Engineer: The target is a CBS domain-containing protein from Eubacteriales: MQLYGKTAEDIMVAIGDYAAITEDATIFEAIKVLRQTFHRDKKAWYGHRSAVVLDSKGNLTGILTLRGLLKAAGFRELDEDAGIKSESWGWYYTSGLREEMNIKVRDVMRPIALATVKSETPVSDVALALLKHQVNSLPVLRRGELVGIVRTIDIFLVMGDFFR

The starting design is a nanobody: QVQLQESGGGLVQAGGSLRLSCAASGSTSSIARMGWYRQAPGKQRELVAAILLNSFPEYANSVKGRFTISRDNAANTVYLQMNSLKPEDTAVYYCNVQTAGFLKNTKEYWGQGTQVTVSS

Structure prediction before any mutation:
């Protein structure tokens, strides 16, 4: 069954719904921005767990996620070997973060793919583009203007509606 | 194309307050930064306050604590609450809007300006 009649614009997160931060901001400034976004929804994890990263000219250059911030704080997955307990996970947090207070958003952000989709692109073609470029998100353009970001999770959410 | 409609300027006595509004219409889907600049006679235009999407506001040092910028993204409207006004705040205030882009020059739009005059 096809993802009937929907386009990138129908499933994307609009650029105006993101929090934004610049490449040169510190990770502490980024944490403040993301905490503000979480508080806005009052409901658990409703949508905006990331910020768009803009350069000084206002161009989208990346996405900053909570996972990226944890990596900047020195947290790493310690369970690469299934036998290793994760109890040491939290002890990196305070010392590592204080020593790296000059870490910039550009150092930990996920760079945005150079590929794009148009706002009218059918969802099936968006899925193919995500696979082709081996990325989890793509900028969406309407007549050359950035209007949003479509993500792999947005595809799965539409597929979930199909099975309902 | 973005069109900007400013309102709220005028004459006020020192210590008074004004609230400026700027509503954006047209192709507003990519608007990222909204803010206010001002230009006094014989001076260069300077930033007063700006807000980038859902981030923290930016203020000129001369207005911190007295002015508050806020933004209603659903209405594509930015507001400037100006309290404790001083004669040196007298200027033409311009709404400014910048779009987000991708591998292209972003676009910038300016309002026509609204006069704010603060008398002694």
């Amino acid at each position: 069954m096809q993802l009937y009649g929907k386009t990138a614009e129908d499933i994307m997160v609009a650029i105006g719904d993101y929090a934004a931060i610049t490449e040169d901001a510190t990770i502490f400034e980024a944490i403040k921005v993301l905490r503000q976004t979480f508080h806005r929804d009052k409901k658990a994890w409703y949508g905006h767990r990331s910020a768009v990263v803009l350069d000084s000219k206002g161009n989208l250059t990346g996405i900053l996620t909570l996972r990226g911030l944890l990596k900047a704080a020195g947290f790493r997955e310690l369970d690469e070997d299934a036998g290793i307990k994760s109890e040491s996970w939290g002890w990196y947090y305070t010392s590592g973060l204080r020593e790296e207070m000059n870490i910039k958003v550009r150092d930990v952000m996920r760079p945005i793919a150079l590929a794009t989709v148009k706002s009218e692109t059918p969802v099936s073609d968006v899925a193919l583009a995500l696979l082709k470029h081996q990325v989890n998100s793509l900028p969406v353009l309407r007549r050359g203007e950035l209007v949003g970001i479509v993500r792999t999770i947005d595809i799965f959410l539409v597929m979930g509606d199909f099975f309902r | 194309q973005v069109q900007l409609q400013e309102s709220g300027g005028g004459l006020v006595q020192a210590g008074g307050s004004l609230r400026l509004s700027c509503a954006a219409s047209g192709s507003t889907s990519s608007i990222a930064r909204m803010g206010w600049y001002r230009q006094a006679p014989g001076k260069q235009r300077e930033l007063v306050a700006a807000i980038l999407l859902n981030s923290f506001p930016e203020y000129a040092n001369s207005v911190k604590g007295r002015f508050t910028i806020s933004r209603d993204n659903a209405a594509n409207t930015v507001y400037l609450q100006m309290n404790s006004l001083k004669p040196e705040d007298t200027a033409v205030y311009y709404c400014n809007v910048q779009t987000a882009g991708f591998l292209k020059n972003t676009k910038e739009y300016w309002g026509q300006g609204t006069q704010v005059t603060v008398s002694s």

How does it sit?

Analyst: Structures and binding changes here are computed predictions, not observations. With each chain numbered sequentially, the binder's CDR2 lies against target Tyr18, Ala20, Lys32, Val33 and Leu54. Its CDR3 follows the target's Lys57–Leu60 loop and sets Phe102 in a largely hydrophobic patch.

Engineer: The first round mutates the binder with Ala32Gln and Thr106Val. Ala32 grazes target Leu54; Thr106 hydrogen-bonds to the target's Lys57 backbone and contacts Gly58 and Asn59. Does it gain or lose affinity?

Analyst: It loses predicted affinity. Gln32 bonds to the target's Ile15 backbone, but Val106, lacking a hydroxyl, gives up the Lys57 bond. That may be the cost, though the mutations aren't separated. The start remains the reference.

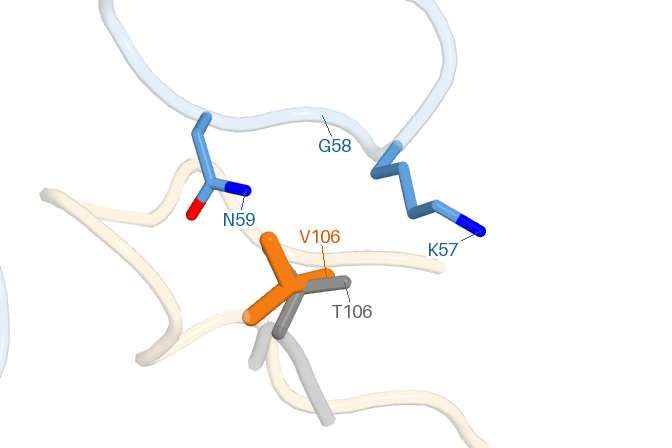
Thr106Val beside target Lys57, Gly58 and Asn59, with the old side chain gray, the new one orange and target residues blue. Throughout, dashed lines are the polar contacts of just the one model drawn; the discussion ignores those that don't recur across predictions.

Engineer: In CDR3, Thr99 skims target Gly58 and Glu145, while Gly101 makes backbone hydrogen bonds with target Gly58 and Leu60. What is expected of Thr99Ser with Gly101Pro?

Analyst: Probably much diminished binding, with no reliable placement on the target. Proline has no backbone NH to donate, so it could break that pairing.

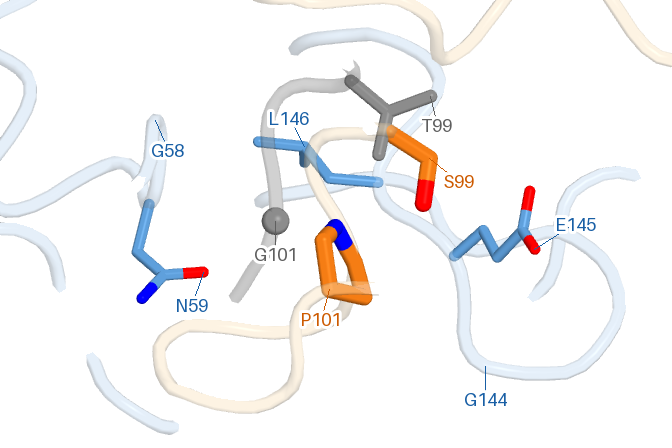
Gly101Pro and Thr99Ser near target Gly58, Asn59 and Glu145.

Engineer: Thr99Asp comes with Ala100Gln, where the alanine brushes target Ile15, Gly58 and Leu146. Is binding lower or higher?

Analyst: Far lower, by prediction, and the pose is uncertain. Aspartate might repel target Glu145, and polar glutamine may suit the hydrophobic neighbours poorly.

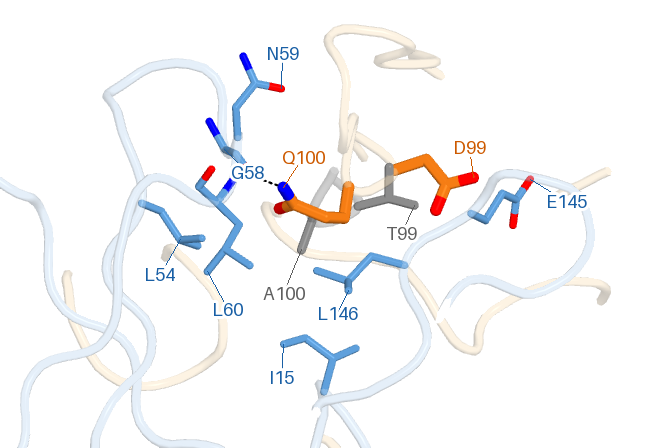
Ala100Gln and Thr99Asp near target Ile15, Gly58, Glu145 and Leu146.

Engineer: Would Gly101His and Thr106Ile, at two positions bonded to the target's Lys57–Leu60 loop, make the binder better?

Analyst: Probably not; it looks far worse and finds no dependable pose. Histidine may crowd the close backbone approach, while isoleucine offers no hydroxyl.

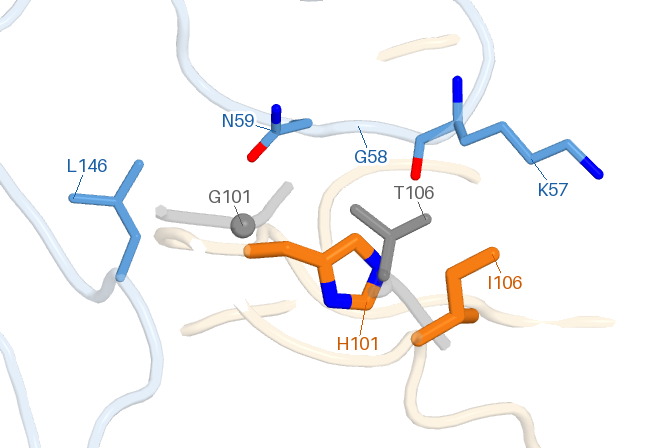
Gly101His and Thr106Ile beside target Lys57, Gly58 and Asn59.

Engineer: The binder's Leu52 rests on target Ala20 and Leu54. Does Leu52Phe, with Thr106Trp at the Lys57 contact, gain or lose affinity?

Analyst: It is predicted to lose affinity, and its placement is unclear. Either ring could be too bulky for its site.

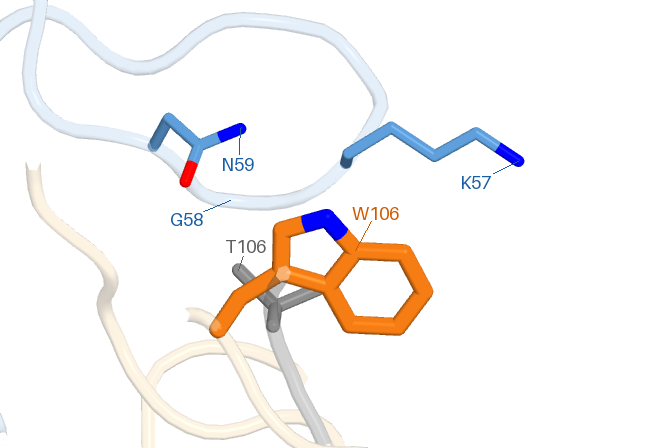
Thr106Trp beside target Lys57, Gly58 and Asn59.

Engineer: What is expected of Leu52Trp with Phe56Gln, where the phenylalanine lies against target Lys32 and Val33?

Analyst: Probably much weaker binding, without a trustworthy pose. Tryptophan may overfill the leucine's space, and glutamine offers the target helix less hydrophobic surface.

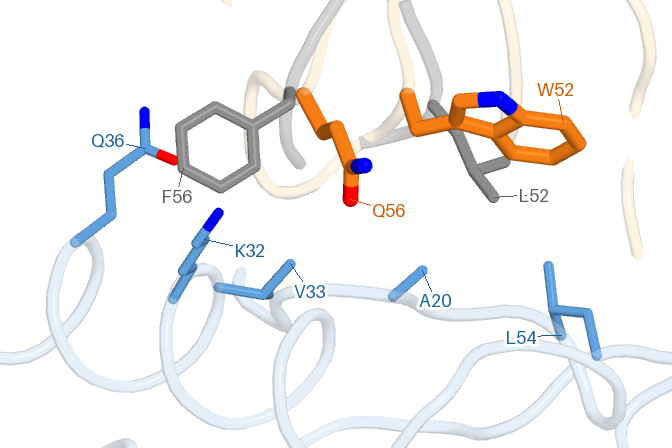
Leu52Trp and Phe56Gln laid onto the reference pose, near target Ala20, Lys32, Val33 and Leu54.

Engineer: Leu52Tyr and Gly101Phe alter the contact with target Ala20 and the backbone pairing with Gly58 and Leu60. Lower or higher?

Analyst: Computed binding is far lower, and no pose is convincing. Both add rings where space may be short.

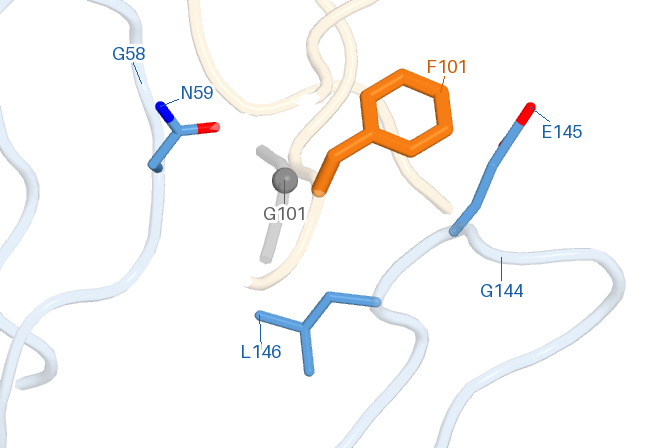
Gly101Phe near target Gly58, Asn59 and Leu146.

Engineer: Would Phe56Tyr, at the contact with target Lys32 and Val33, and Gly101Arg, at that backbone pairing, improve things?

Analyst: Probably not; it looks much worse, with the binder's position unresolved. Tyrosine adds only a hydroxyl, so I suspect the lost glycine more.

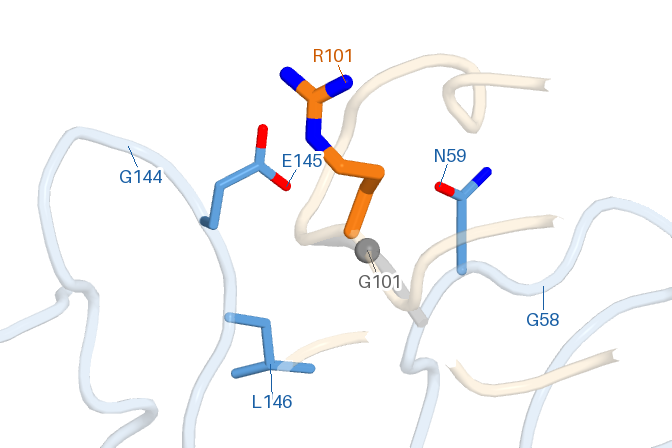
Gly101Arg near target Gly58, Asn59 and Glu145.

Engineer: Leu52Arg and Gly101Glu put charges at the Ala20 contact and the backbone pairing. Gain or loss?

Analyst: A large predicted loss, again without a secure pose. Rigid, aromatic, positive and negative replacements of Gly101 all fare badly, suggesting little room for a side chain, though each has a companion mutation. The reference is still the start.

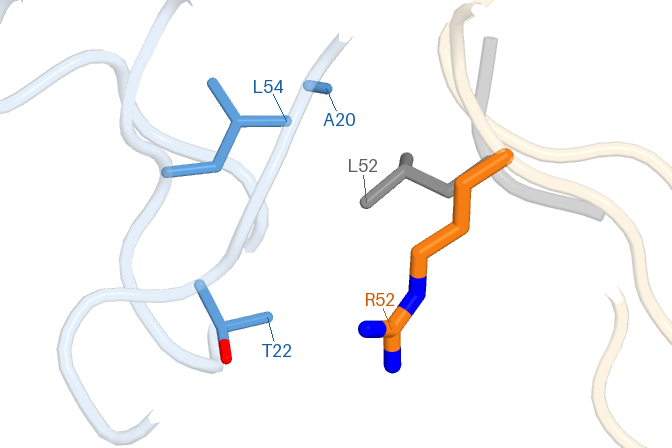
Leu52Arg laid onto the reference pose, near target Ala20, Thr22 and Leu54.

Engineer: Phe56Leu changes the Lys32 and Val33 contact. It comes with Phe102Trp, where the phenylalanine touches target Leu60, Ile112, Leu114, Thr116 and Pro139 and its backbone bonds to Asn59. What is expected?

Analyst: Probably improved binding, and this becomes the reference. Leu56 keeps both contacts. Trp102 loses the Asn59 bond but covers the same patch plus target Leu141, so its larger ring plausibly fills the site better. Binder Leu53 also gains backbone pairing with target Ala20. Neither mutation can take sole credit.

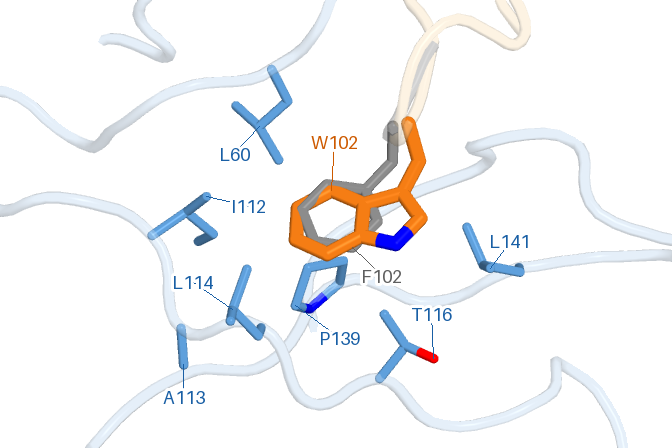
Phe102Trp among target Leu60, Ile112, Leu114, Thr116, Pro139 and Leu141.

Engineer: Now Ser29Asp and Asn54Gln. In this reference, Ser29 in CDR1 only grazes the target, including Arg142. Asn54 hydrogen-bonds to target Tyr18, Gln36 and Arg40 and contacts Ala19. Lower or higher?

Analyst: Lower, in the model. Asp29 forms a salt bridge with Arg142. Gln54 keeps Tyr18 and Arg40 and bonds to target Gly16, but loses Ala19 and Gln36, while Leu53 loses its Ala20 pairing. The longer amide may unsettle CDR2.

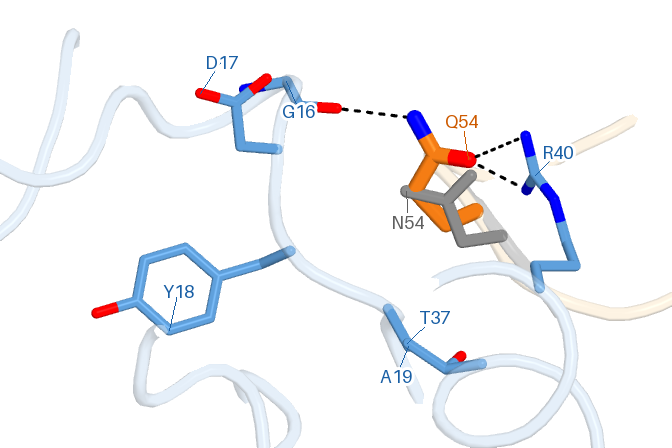
Asn54Gln near target Gly16, Tyr18, Ala19 and Arg40.

Engineer: Ser30 hydrogen-bonds to target Glu145, and Thr106 still holds the Lys57 backbone. Would Ser30Tyr with Thr106Phe be better?

Analyst: Probably not; it looks far worse. The binder shifts, Tyr30 lands on target Ile15, Gly16 and Ala20, and Phe106 merely brushes Asn59. Both original hydrogen bonds go, which may explain the drop.

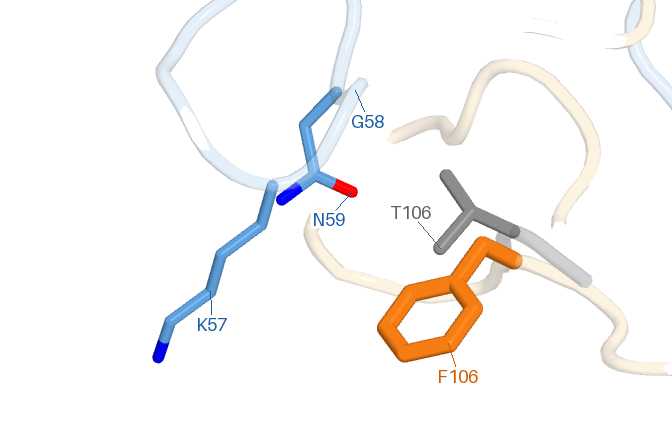
Thr106Phe beside target Lys57, Gly58 and Asn59.

Engineer: Leu53 touches target Gly16 and pairs with Ala20, next to Asn54's hydrogen bonds. Does Leu53Phe with Asn54Lys gain or lose affinity?

Analyst: It loses modelled affinity. Phe53 keeps the pairing and touches more, including target Ile15 and Val52. Lys54 bonds to the target's Asp17 backbone but drops the Tyr18, Gln36 and Arg40 bonds. As with glutamine, extra length may disturb what asparagine arranges.

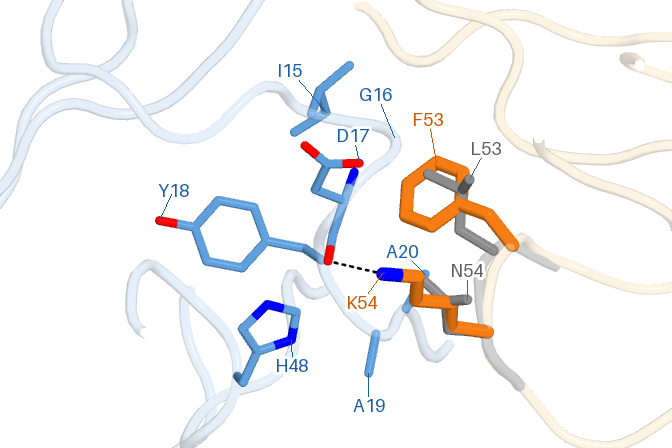
Asn54Lys and Leu53Phe near target Ile15, Asp17, Tyr18 and Ala20.

Engineer: Ala100 now rests on target Leu54, and Thr106 on Lys57 through Asn59. What is expected of Ala100Ile with Thr106Ser?

Analyst: Probably improved binding, making this the reference. Ile100 meets target Ile15, a hydrophobic match. Ser106 keeps the Lys57 bond and adds one from its backbone to Asn59. A small hydroxyl side chain seems to suit that loop, though the mutations' shares are unknown.

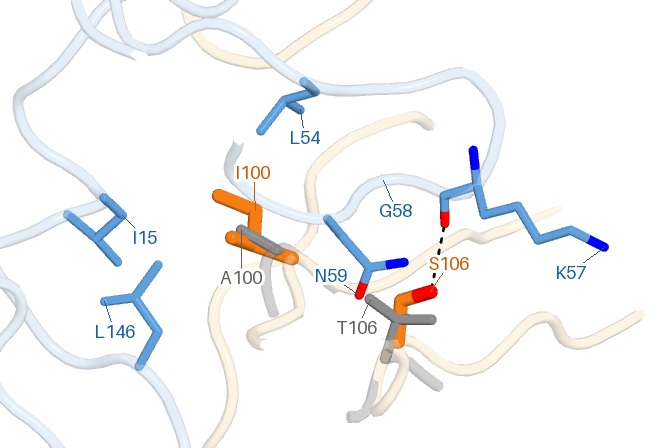
Thr106Ser and Ala100Ile near target Ile15, Leu54, Lys57 and Asn59.

Engineer: Ser30 now just skims target Ile15 and Gly16, and the binder's Glu58 has no lasting contact. Is binding lower or higher after Ser30Arg and Glu58Lys?

Analyst: Predicted binding is lower, so the reference stands. Arg30 and Lys58 form salt bridges with target Glu145 and Glu29, respectively. These contacts don't explain the loss.

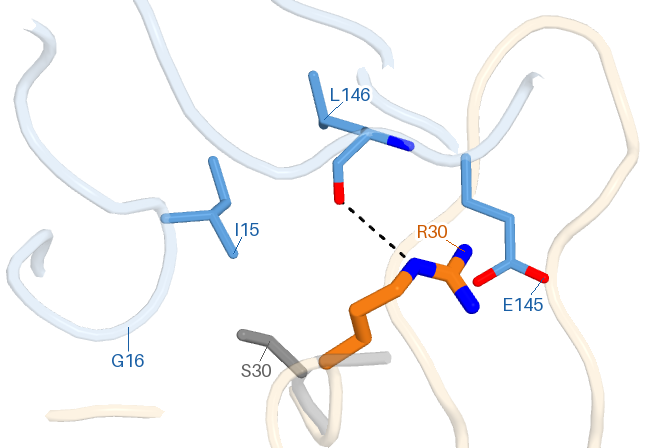
Ser30Arg near target Ile15, Gly16 and Glu145.

Engineer: Which design is best overall?

Analyst: The one carrying Phe56Leu, Ala100Ile, Phe102Trp and Thr106Ser, with a confidently modelled interface and far better predicted binding than the start: QVQLQESGGGLVQAGGSLRLSCAASGSTSSIARMGWYRQAPGKQRELVAAILLNSLPEYANSVKGRFTISRDNAANTVYLQMNSLKPEDTAVYYCNVQTIGWLKNSKEYWGQGTQVTVSS

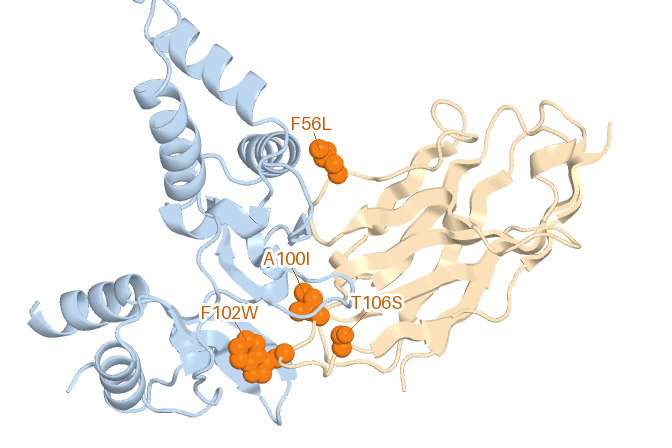
The whole final complex, target pale blue and binder pale orange, with side chains that differ from the start as orange spheres.

Engineer: What does this target want from a binder?

Analyst: The predictions favor backbone pairing flanked by well-sized hydrophobic side chains, though every mutation is judged in a pair. In CDR3, that means glycine at 101 against target Gly58 and Leu60, isoleucine at 100 on Ile15, tryptophan at 102 in the patch from Leu60 to Leu141, and a small hydroxyl at 106 for Lys57. In CDR2, they favor leucines at 52, 53 and 56, and asparagine at 54 beside target Tyr18.

They argue against replacing Gly101, rings or arginine at 52, hydrophobic replacements at 106 and longer side chains at 54. None of the designs with added salt bridges improves predicted binding.